# Nanobody design against a bacterial VapC toxin family PIN domain ribonuclease

Target sequence: MILVDTSVWIDHLRYRDVQLKLLLENGMVCVHPMVIGELACGNLKTRETVLDLLQSLPTVRCAENEEVLFFIEQRQLMGRGIGYIDAHLLASTLLEGSVRFWTRDKRLAAIATAFECAFSEPTH

Starting nanobody, numbered sequentially along the chain: EVQLVESGGGLVQAGGSLRLSCAASGSISSRLLQRWYRQAPGKQRELVASITAGGFIKYVDSVKGRFTISRDNAENTLYLQMNSLKPEDTAVYYCWDLGDDPNFETYWGQGTQVTVSS

In silico complex, binder last:
Amino acid sequence: MILVDTSVWIDHLRYRDVQLKLLLENGMVCVHPMVIGELACGNLKTRETVLDLLQSLPTVRCAENEEVLFFIEQRQLMGRGIGYIDAHLLASTLLEGSVRFWTRDKRLAAIATAFECAFSEPTH
Amino acid sequence: EVQLVESGGGLVQAGGSLRLSCAASGSISSRLLQRWYRQAPGKQRELVASITAGGFIKYVDSVKGRFTISRDNAENTLYLQMNSLKPEDTAVYYCWDLGDDPNFETYWGQGTQVTVSS
Repeated sequence: MILVDTSVWIDHLRYRDVQLKLLLENGMVCVHPMVIGELACGNLKTRETVLDLLQSLPTVRCAENEEVLFFIEQRQLMGRGIGYIDAHLLASTLLEGSVRFWTRDKRLAAIATAFECAFSEPTH
Repeated sequence: EVQLVESGGGLVQAGGSLRLSCAASGSISSRLLQRWYRQAPGKQRELVASITAGGFIKYVDSVKGRFTISRDNAENTLYLQMNSLKPEDTAVYYCWDLGDDPNFETYWGQGTQVTVSS
């Protein structure tokens, strides 16, 4: 299962991402409620159907606030250019050892790679 | 363009069973989410069941344990097995398909009538 970050969803909604399409078709995509929330705060062109899809996809096991705060401290994530939602996504990914995390935010992707939980896009 | 055709509706006594089918044809690409809806006379269309491309299933509470959504990807067919039917299940049943294209286009079937007599 691949947990897909807001950055990738936005790209898909704008110009259709081939890799995300393949993952969706193969049933490999899961969602985090905070990613749904971030997308819901934007101007979604096909809002009702996009939110319907997101809410119908499997939900990753979510780290609790206290677990995320402990995770930030334990892994020294402060001051690395990532937000609290990003920390929730990383912590939740690591709770489920079989989940990989996909983001196009460069700083967040580097952190996910260091944690060995990053989904690597095929290059050629 | 996807075309959806429902079949399997009919008249059945309360407590009986029906199996609805929804055959898809045309330019079938991505079917990210498939659903059954129903609309009783004078009421709004309501969701009955949904299934994602990955097989994640949801039901409305009123049909849980009685209805089963399934699909056959080789035949491009969606099913709804309806058991322990009640008169309140009487409605036109529609299948619905969501594709992953630039506009997340949706497709509706023409509907099939299900009538449950007491």

All structures here are computed, and every statement about binding rests on a prediction rather than a measurement.

## 1. p.Gly54Thr/p.Asp101Asn

The double mutation p.Gly54Thr/p.Asp101Asn gives a far poorer predicted binder than the starting design, which remains the reference. In the reference, binder Gly54 in CDR2 grazes target Gly27, and Asp101 in CDR3 hydrogen-bonds through its backbone to target Arg16. The candidate cannot be placed reliably on the target. Threonine may crowd a site suited to glycine, or the lost charge may matter.

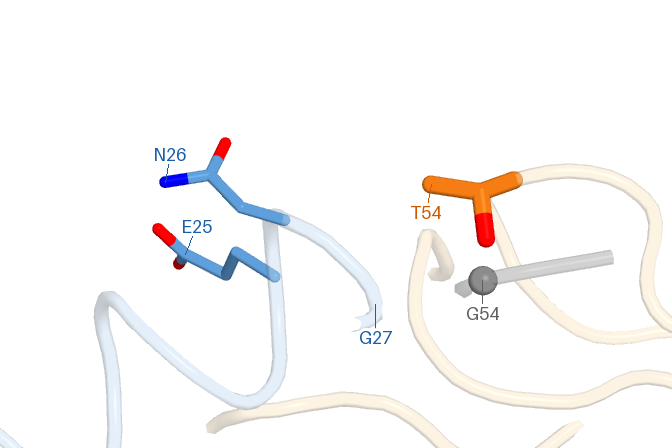
Binder p.Gly54Thr near target Glu25, Asn26 and Gly27, with the old side chain gray, the new one orange and target residues blue. The close-ups each come from a single predicted structure, whose polar contacts are dashed; the text follows the consensus of the predictions, so the two can differ.

## 2. p.Pro102Gly/p.Phe104Ile

With p.Pro102Gly/p.Phe104Ile, predicted affinity is essentially unchanged, and the reference is kept. In CDR3, Pro102 forms a backbone hydrogen bond to target Arg16, which glycine only brushes. Phe104 lies against target Leu13, Arg16 and Val50, whereas isoleucine rests on Thr49. Binder Leu32 gains contact with target Glu25, so the new packing may offset the losses.

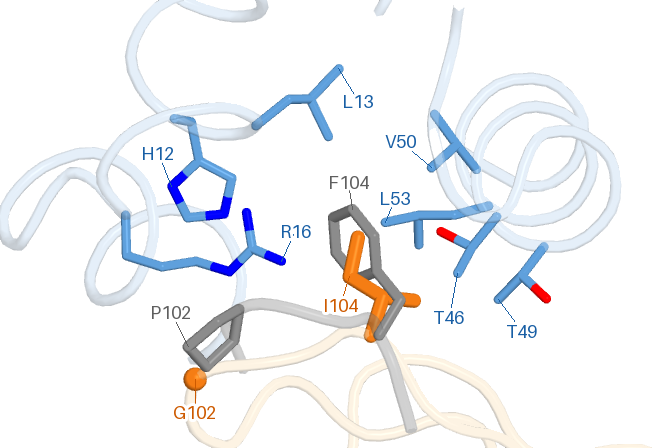
Binder p.Pro102Gly/p.Phe104Ile with target Leu13, Arg16, Thr49 and Val50.

## 3. p.Ala53Ser/p.Phe104Leu

The modelled interaction gets weaker with p.Ala53Ser/p.Phe104Leu, and neither mutation is retained. Binder Ala53 in CDR2 normally sits against target Glu25, and Phe104 covers target Leu13, Arg16 and Val50. Serine adds polarity and leucine removes the ring, but no dependable pose emerges to show which change matters.

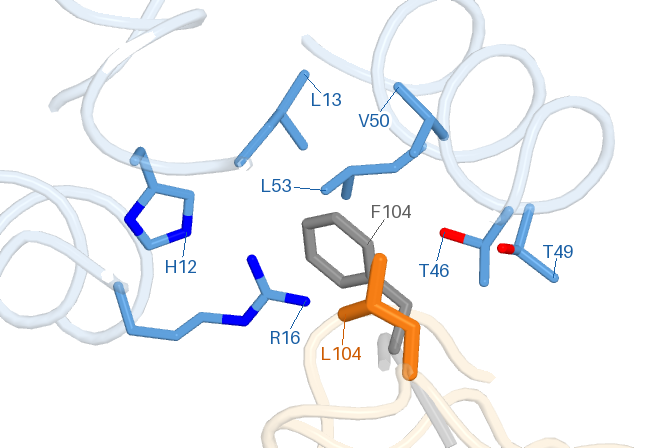
Binder p.Phe104Leu beside target Leu13, Arg16 and Val50.

## 4. p.Gly54Tyr/p.Lys58Tyr

For p.Gly54Tyr/p.Lys58Tyr, the predicted effect is strongly negative, so the reference stands. Two bulky rings enter CDR2, replacing the glycine next to target Gly27 and the lysine that hydrogen-bonds to the backbone of target Gln55. The candidate's position is uncertain. As with threonine, a side chain at binder position 54 may be hard to accommodate, though both candidates carry a second mutation.

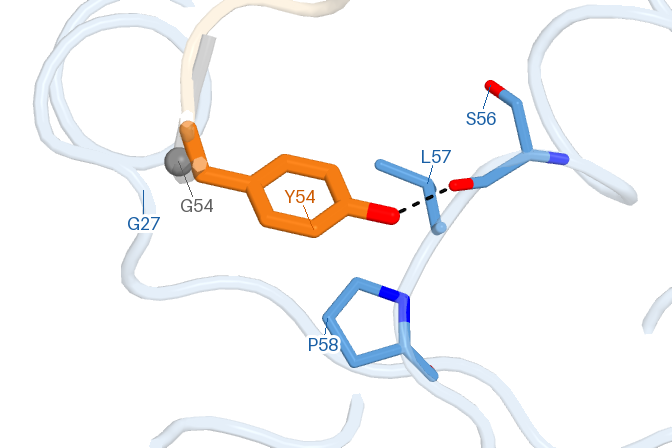
Binder p.Gly54Tyr near target Gly27, Ser56, Leu57 and Pro58.

## 5. p.Phe56Val

On its own, p.Phe56Val lowers predicted affinity and is discarded. Binder Phe56 in CDR2 lies against target Pro58, and with valine the complex has no well-defined arrangement. Aromatic faces pair well with proline rings, and a small branched side chain probably cannot supply the same surface.

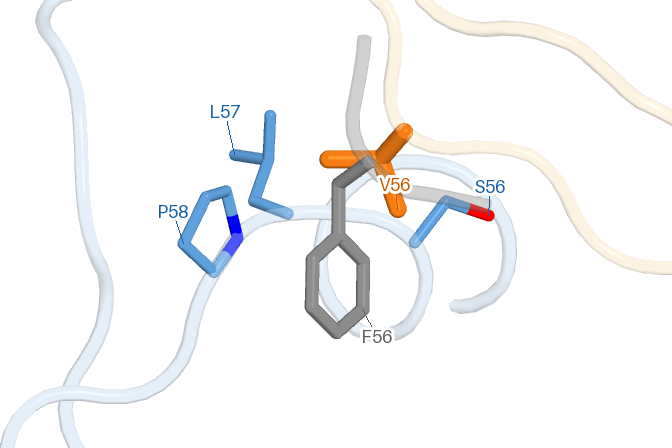
Binder p.Phe56Val beside target Ser56, Leu57 and Pro58.

## 6. p.Pro102Arg

The mutation p.Pro102Arg yields a better predicted binder, which becomes the reference. Arginine only skims target Arg16, without the backbone hydrogen bond that proline makes, while binder Leu33 in CDR1 gains packing against target Asp52. These contacts do not readily explain the gain, particularly as a positive charge now sits near another arginine.

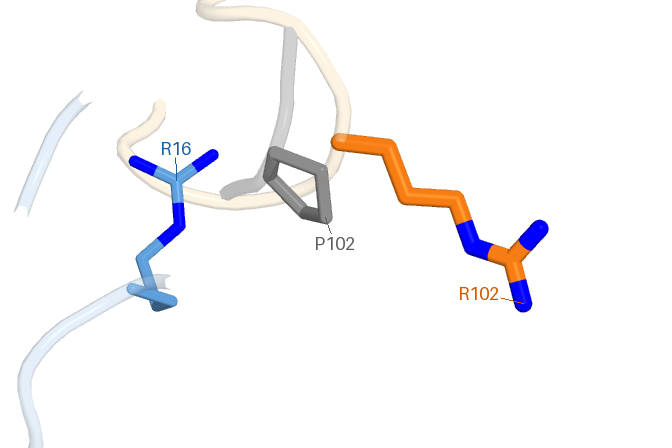
Binder p.Pro102Arg near target Arg16.

## 7. p.Leu33Arg/p.Leu98Gln

Predicted affinity falls sharply with p.Leu33Arg/p.Leu98Gln, and the Arg102 reference is kept. Binder Leu33 rests on target Asp52, Leu53 and Ser56, and Leu98 in CDR3 on Thr49 of the same helix. No trustworthy pose is found for the candidate. Polar groups are costly to bury, which may explain why this pair cannot replace the leucines despite the nearby acid.

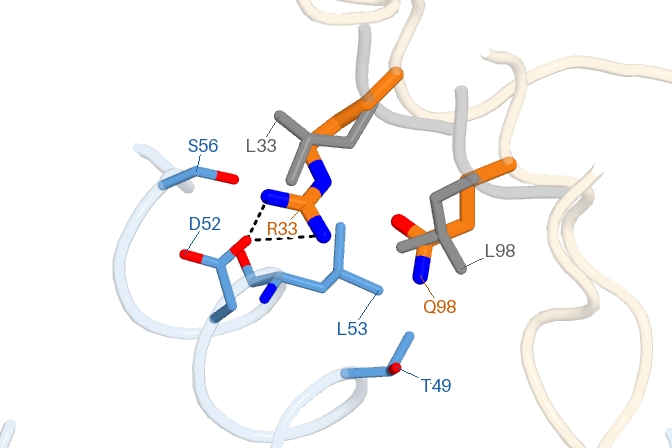
Binder p.Leu33Arg/p.Leu98Gln with target Thr49, Asp52, Leu53 and Ser56.

## 8. p.Phe56Ile

A far poorer predicted binder results from p.Phe56Ile, which is dropped. The binder's ring against target Pro58 is again removed, and again the nanobody cannot be positioned with confidence. Isoleucine is larger than valine and strongly hydrophobic, suggesting that the flat aromatic shape matters more than hydrophobicity alone.

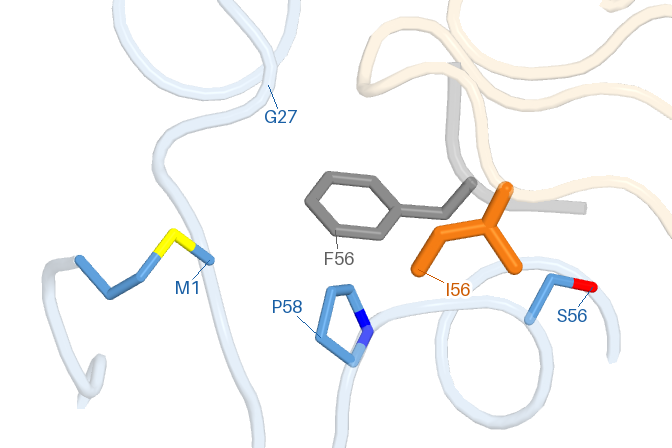
Binder p.Phe56Ile near target Met1, Gly27, Ser56 and Pro58.

## 9. p.Ser50Ala/p.Phe104Ile

With p.Ser50Ala/p.Phe104Ile, the modelled interaction gets much weaker, leaving the reference in place. Binder Ser50 in CDR2 has only marginal contact with target Ser56, while Phe104 spans target Leu13, Arg16, Thr49 and Val50. The candidate has no reliable pose. Because Ile104 is tolerated alongside Gly102 in candidate 2, the loss could reflect Ala50, the different CDR3 context or both.

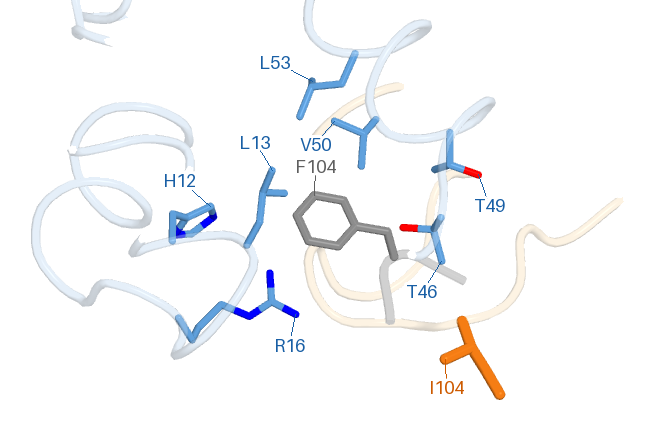
Binder p.Phe104Ile laid onto the earlier design's pose, near target Leu13, Arg16, Thr49 and Val50.

## 10. p.Ser30Lys/p.Phe56Asp

The predicted effect of p.Ser30Lys/p.Phe56Asp is negative, and the pair is set aside. Binder Ser30 in CDR1 both touches and hydrogen-bonds to target Glu25. Lysine keeps only the packing and forms no salt bridge, despite its complementary charge. Asp56 still meets target Pro58, but offers little nonpolar surface. Either change could account for the decline.

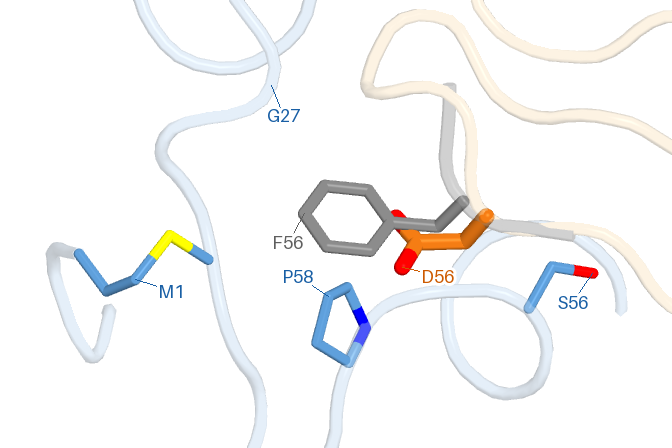
Binder p.Phe56Asp near target Met1, Gly27, Ser56 and Pro58.

## 11. p.Leu98Val

Predicted affinity is lower with p.Leu98Val, so leucine stays. Both binder side chains pack against target Thr49, and the change in contacts offers no clear explanation. Valine is shorter and branches closer to the backbone, so it may fill the space against the helix less completely.

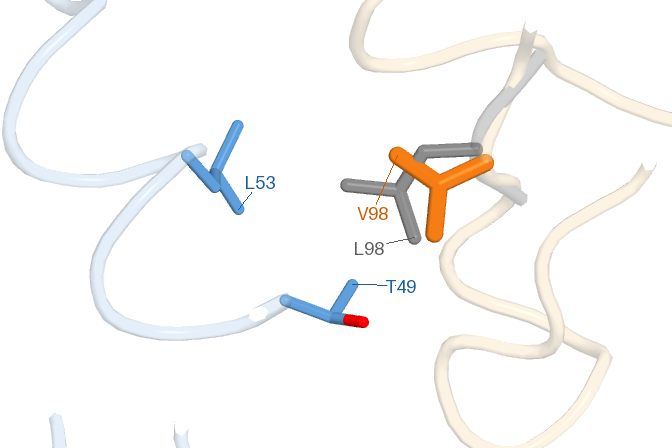
Binder p.Leu98Val beside target Thr49 and Leu53.

## 12. p.Leu33Thr/p.Asp100Tyr

Combining p.Leu33Thr/p.Asp100Tyr makes a much poorer predicted binder, and the reference is unchanged. Binder Asp100 in CDR3 hydrogen-bonds to target His12 and holds target Arg16 through a salt bridge and a backbone hydrogen bond. Tyrosine cannot provide that charge pairing, and threonine reduces the nonpolar surface facing target Asp52, Leu53 and Ser56. Both losses are plausible causes, but the pose is too uncertain to interpret.

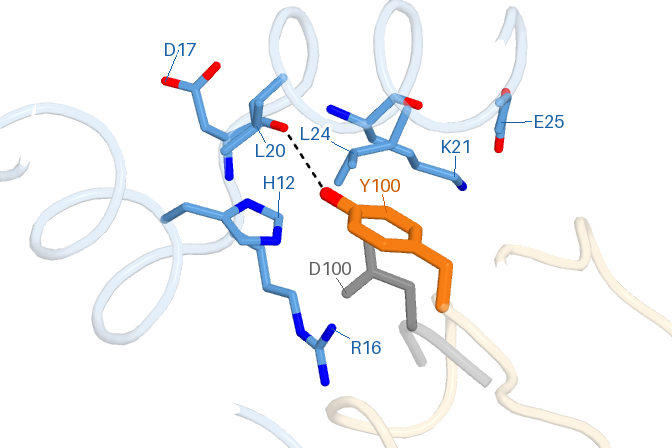
Binder p.Asp100Tyr with target His12, Arg16, Lys21 and Glu25.

## 13. p.Phe56Arg

The modelled interaction weakens with p.Phe56Arg, which is not carried forward. Arginine still lies against target Pro58, but hydrogen bonds disappear elsewhere: binder Ser30 to target Glu25, binder Arg35 to target Ser56, and binder Lys58 to the target Gln55 backbone. The phenylalanine ring may therefore help seat the nanobody so that other polar contacts line up.

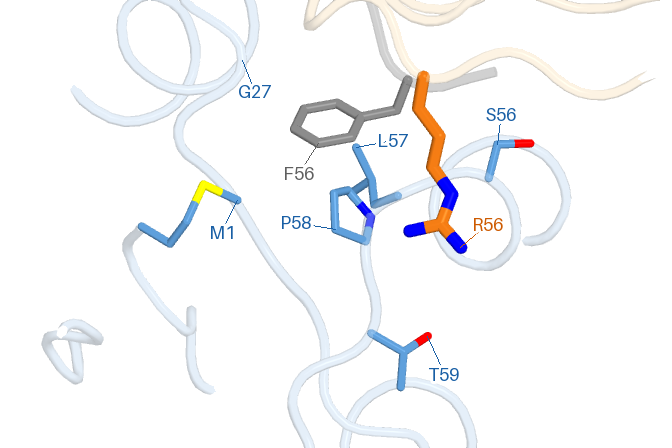
Binder p.Phe56Arg near target Ser56, Leu57, Pro58 and Thr59.

## 14. p.Leu98Lys/p.Asp100Met

For p.Leu98Lys/p.Asp100Met, predicted affinity is far lower, and the reference holds. The pair puts a charge where binder Leu98 meets target Thr49 and removes the carboxylate that engages target His12 and Arg16. No convincing pose results. Each position seems to receive the wrong kind of chemistry, although their contributions cannot be separated.

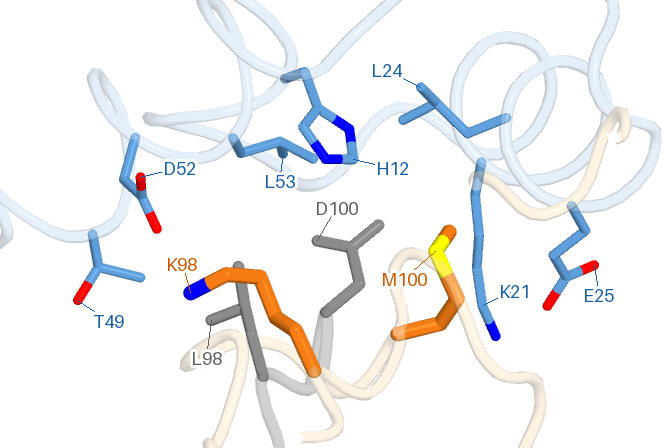
Binder p.Leu98Lys/p.Asp100Met with target His12, Thr49, Asp52 and Leu53.

## 15. p.Leu33Ile/p.Asn103Asp

The modelled interaction gets stronger with p.Leu33Ile/p.Asn103Asp, making this candidate the reference. Binder Ile33 keeps contact with target Leu53 and Ser56 but releases Asp52. In CDR3, Asn103 only grazes target Arg16, Lys45 and Thr46, whereas aspartate forms a salt bridge with Lys45. Binder Phe104 also gains packing on target His12 and Leu53.

These gains appear to outweigh several costs. Binder Arg35 and Thr52 stop packing against target Asp52 and Ser56, respectively, and binder Asp101 approaches the like-charged target Glu25. Neither mutation can be credited alone.

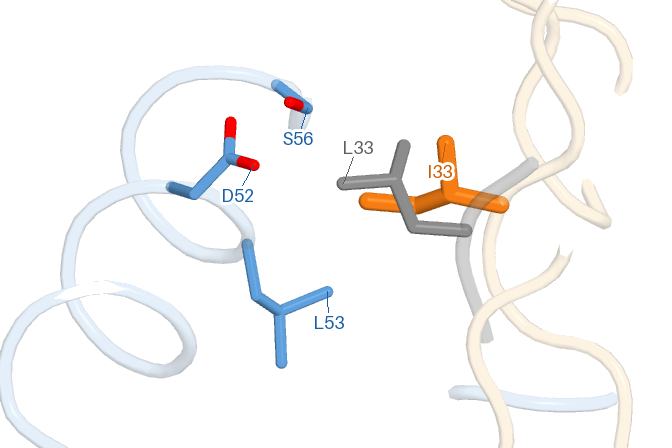
Binder p.Leu33Ile beside target Asp52, Leu53 and Ser56.

## 16. p.Asp103Phe

The predicted effect of p.Asp103Phe is neutral, and aspartate is retained. Phenylalanine exchanges the salt bridge to target Lys45 for packing against target Leu13, Tyr15 and Arg16. Binder Arg102 loses a backbone hydrogen bond to target Arg16 that is present in the current reference. The salt bridge thus seems replaceable by nonpolar contact.

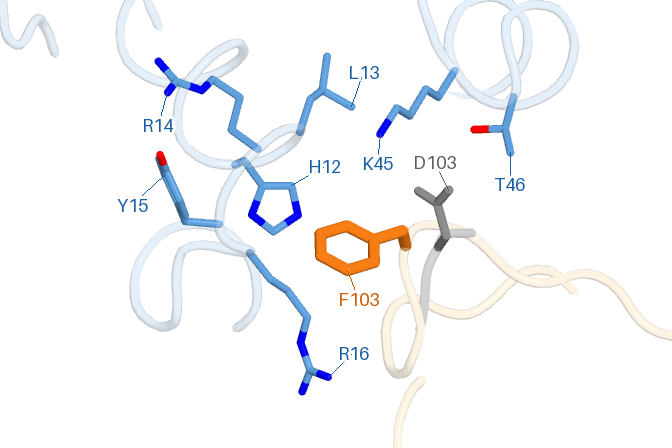
Binder p.Asp103Phe with target Leu13, Tyr15, Arg16 and Lys45.

## 17. p.Ile33Leu/p.Asp100Asn

A poorer predicted binder comes from p.Ile33Leu/p.Asp100Asn, so the reference stays. Binder Leu33 touches target Ser56 but loses Leu53. Asn100 leaves target His12 and Arg16, instead resting on Lys21 and hydrogen-bonding to Glu25.

Binder Ser30, Arg35 and Thr52 regain packing on target Glu25, Asp52 and Ser56, respectively, while binder Leu32 loses Glu25. Binder Asp101 loses both a salt bridge to target Lys21 and its unfavorable approach to Glu25. The shift suggests that the charge at position 100 anchors CDR3, though the reversion at position 33 may also contribute.

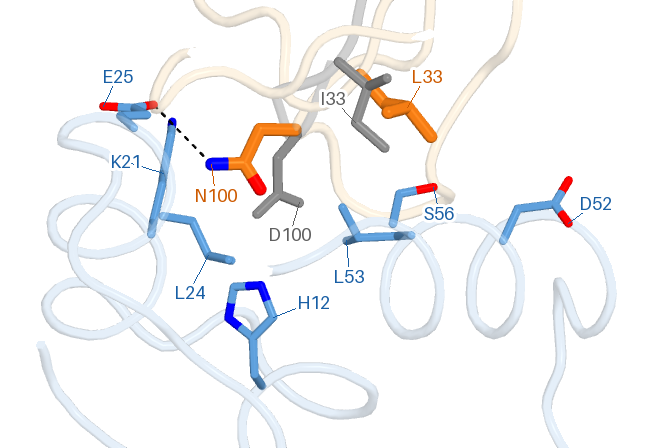
Binder p.Ile33Leu/p.Asp100Asn with target His12, Lys21, Glu25, Leu53 and Ser56.

## 18. p.Gly99Val/p.Arg102Pro

Predicted affinity is higher with p.Gly99Val/p.Arg102Pro, and both mutations are carried forward. Neither glycine nor valine at binder position 99 contacts the target consistently, and the restored Pro102 keeps the backbone hydrogen bond to target Arg16. Binder Ser30 gains a hydrogen bond to target Lys21, and Leu98 reaches target Leu53. Binder Asp100 loses its backbone bond to target Arg16, while Asp101 is no longer close to target Glu25.

Valine and proline both restrict backbone motion and may settle CDR3 into a favorable shape. Since replacing Pro102 is beneficial in candidate 6, any advantage of proline probably depends on context.

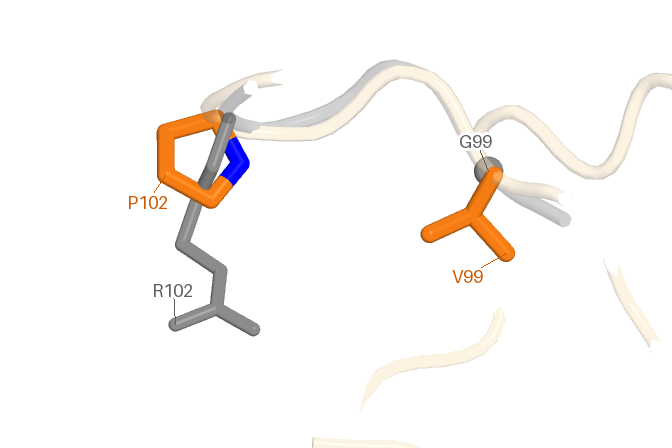
Binder p.Gly99Val/p.Arg102Pro, with no target residue close enough to be drawn.

## Final design and what the target favors

Candidate 18 is the best design overall. It differs from the start by p.Leu33Ile/p.Gly99Val/p.Asn103Asp and is a far better predicted binder, with a confidently modelled interface.

Final sequence: EVQLVESGGGLVQAGGSLRLSCAASGSISSRLIQRWYRQAPGKQRELVASITAGGFIKYVDSVKGRFTISRDNAENTLYLQMNSLKPEDTAVYYCWDLVDDPDFETYWGQGTQVTVSS

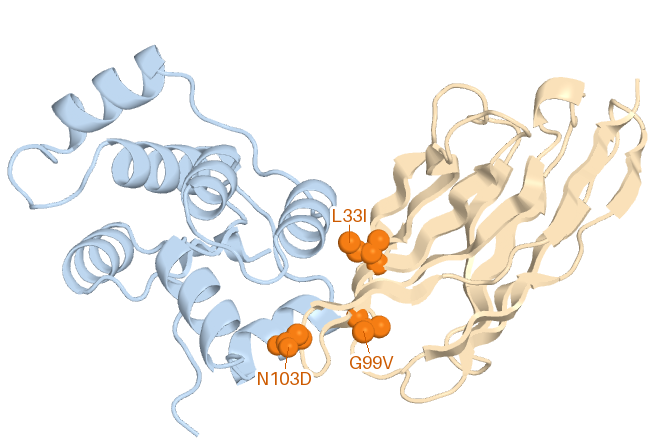
The final complex, with the target pale blue, the binder pale orange and side chains that differ from the start as orange spheres.

The predictions favor nonpolar coverage of the target's helices, centered on Leu53. Binder Leu32, Ile33, Leu98 and Phe104 all meet this residue, and together extend over target His12, Leu13, Leu24, Thr49, Val50 and Ser56. Shortening Leu98 to valine lowers predicted affinity. The clearest preference is for phenylalanine at binder position 56, against target Pro58, where valine, isoleucine and arginine each give a poorer predicted binder.

Around this core, the predictions favor matched polar partners. Binder Asp100 engages target His12 and Arg16, and binder Arg35 engages target Asp52 and Ser56. Binder Ser30 bonds to target Lys21 and Glu25, and binder Lys58 to the target Gln55 backbone. Position 103 accepts aspartate or phenylalanine, and its salt bridge is not among the final design's main contacts. Val99 with Pro102 appears to help through loop shape.

Beyond losing the ring at binder position 56, the changes to avoid are polar or charged residues at 33 and 98, loss of the acid at 100, and larger residues in place of Gly54. These last cautions are less certain, because each comes from paired mutations.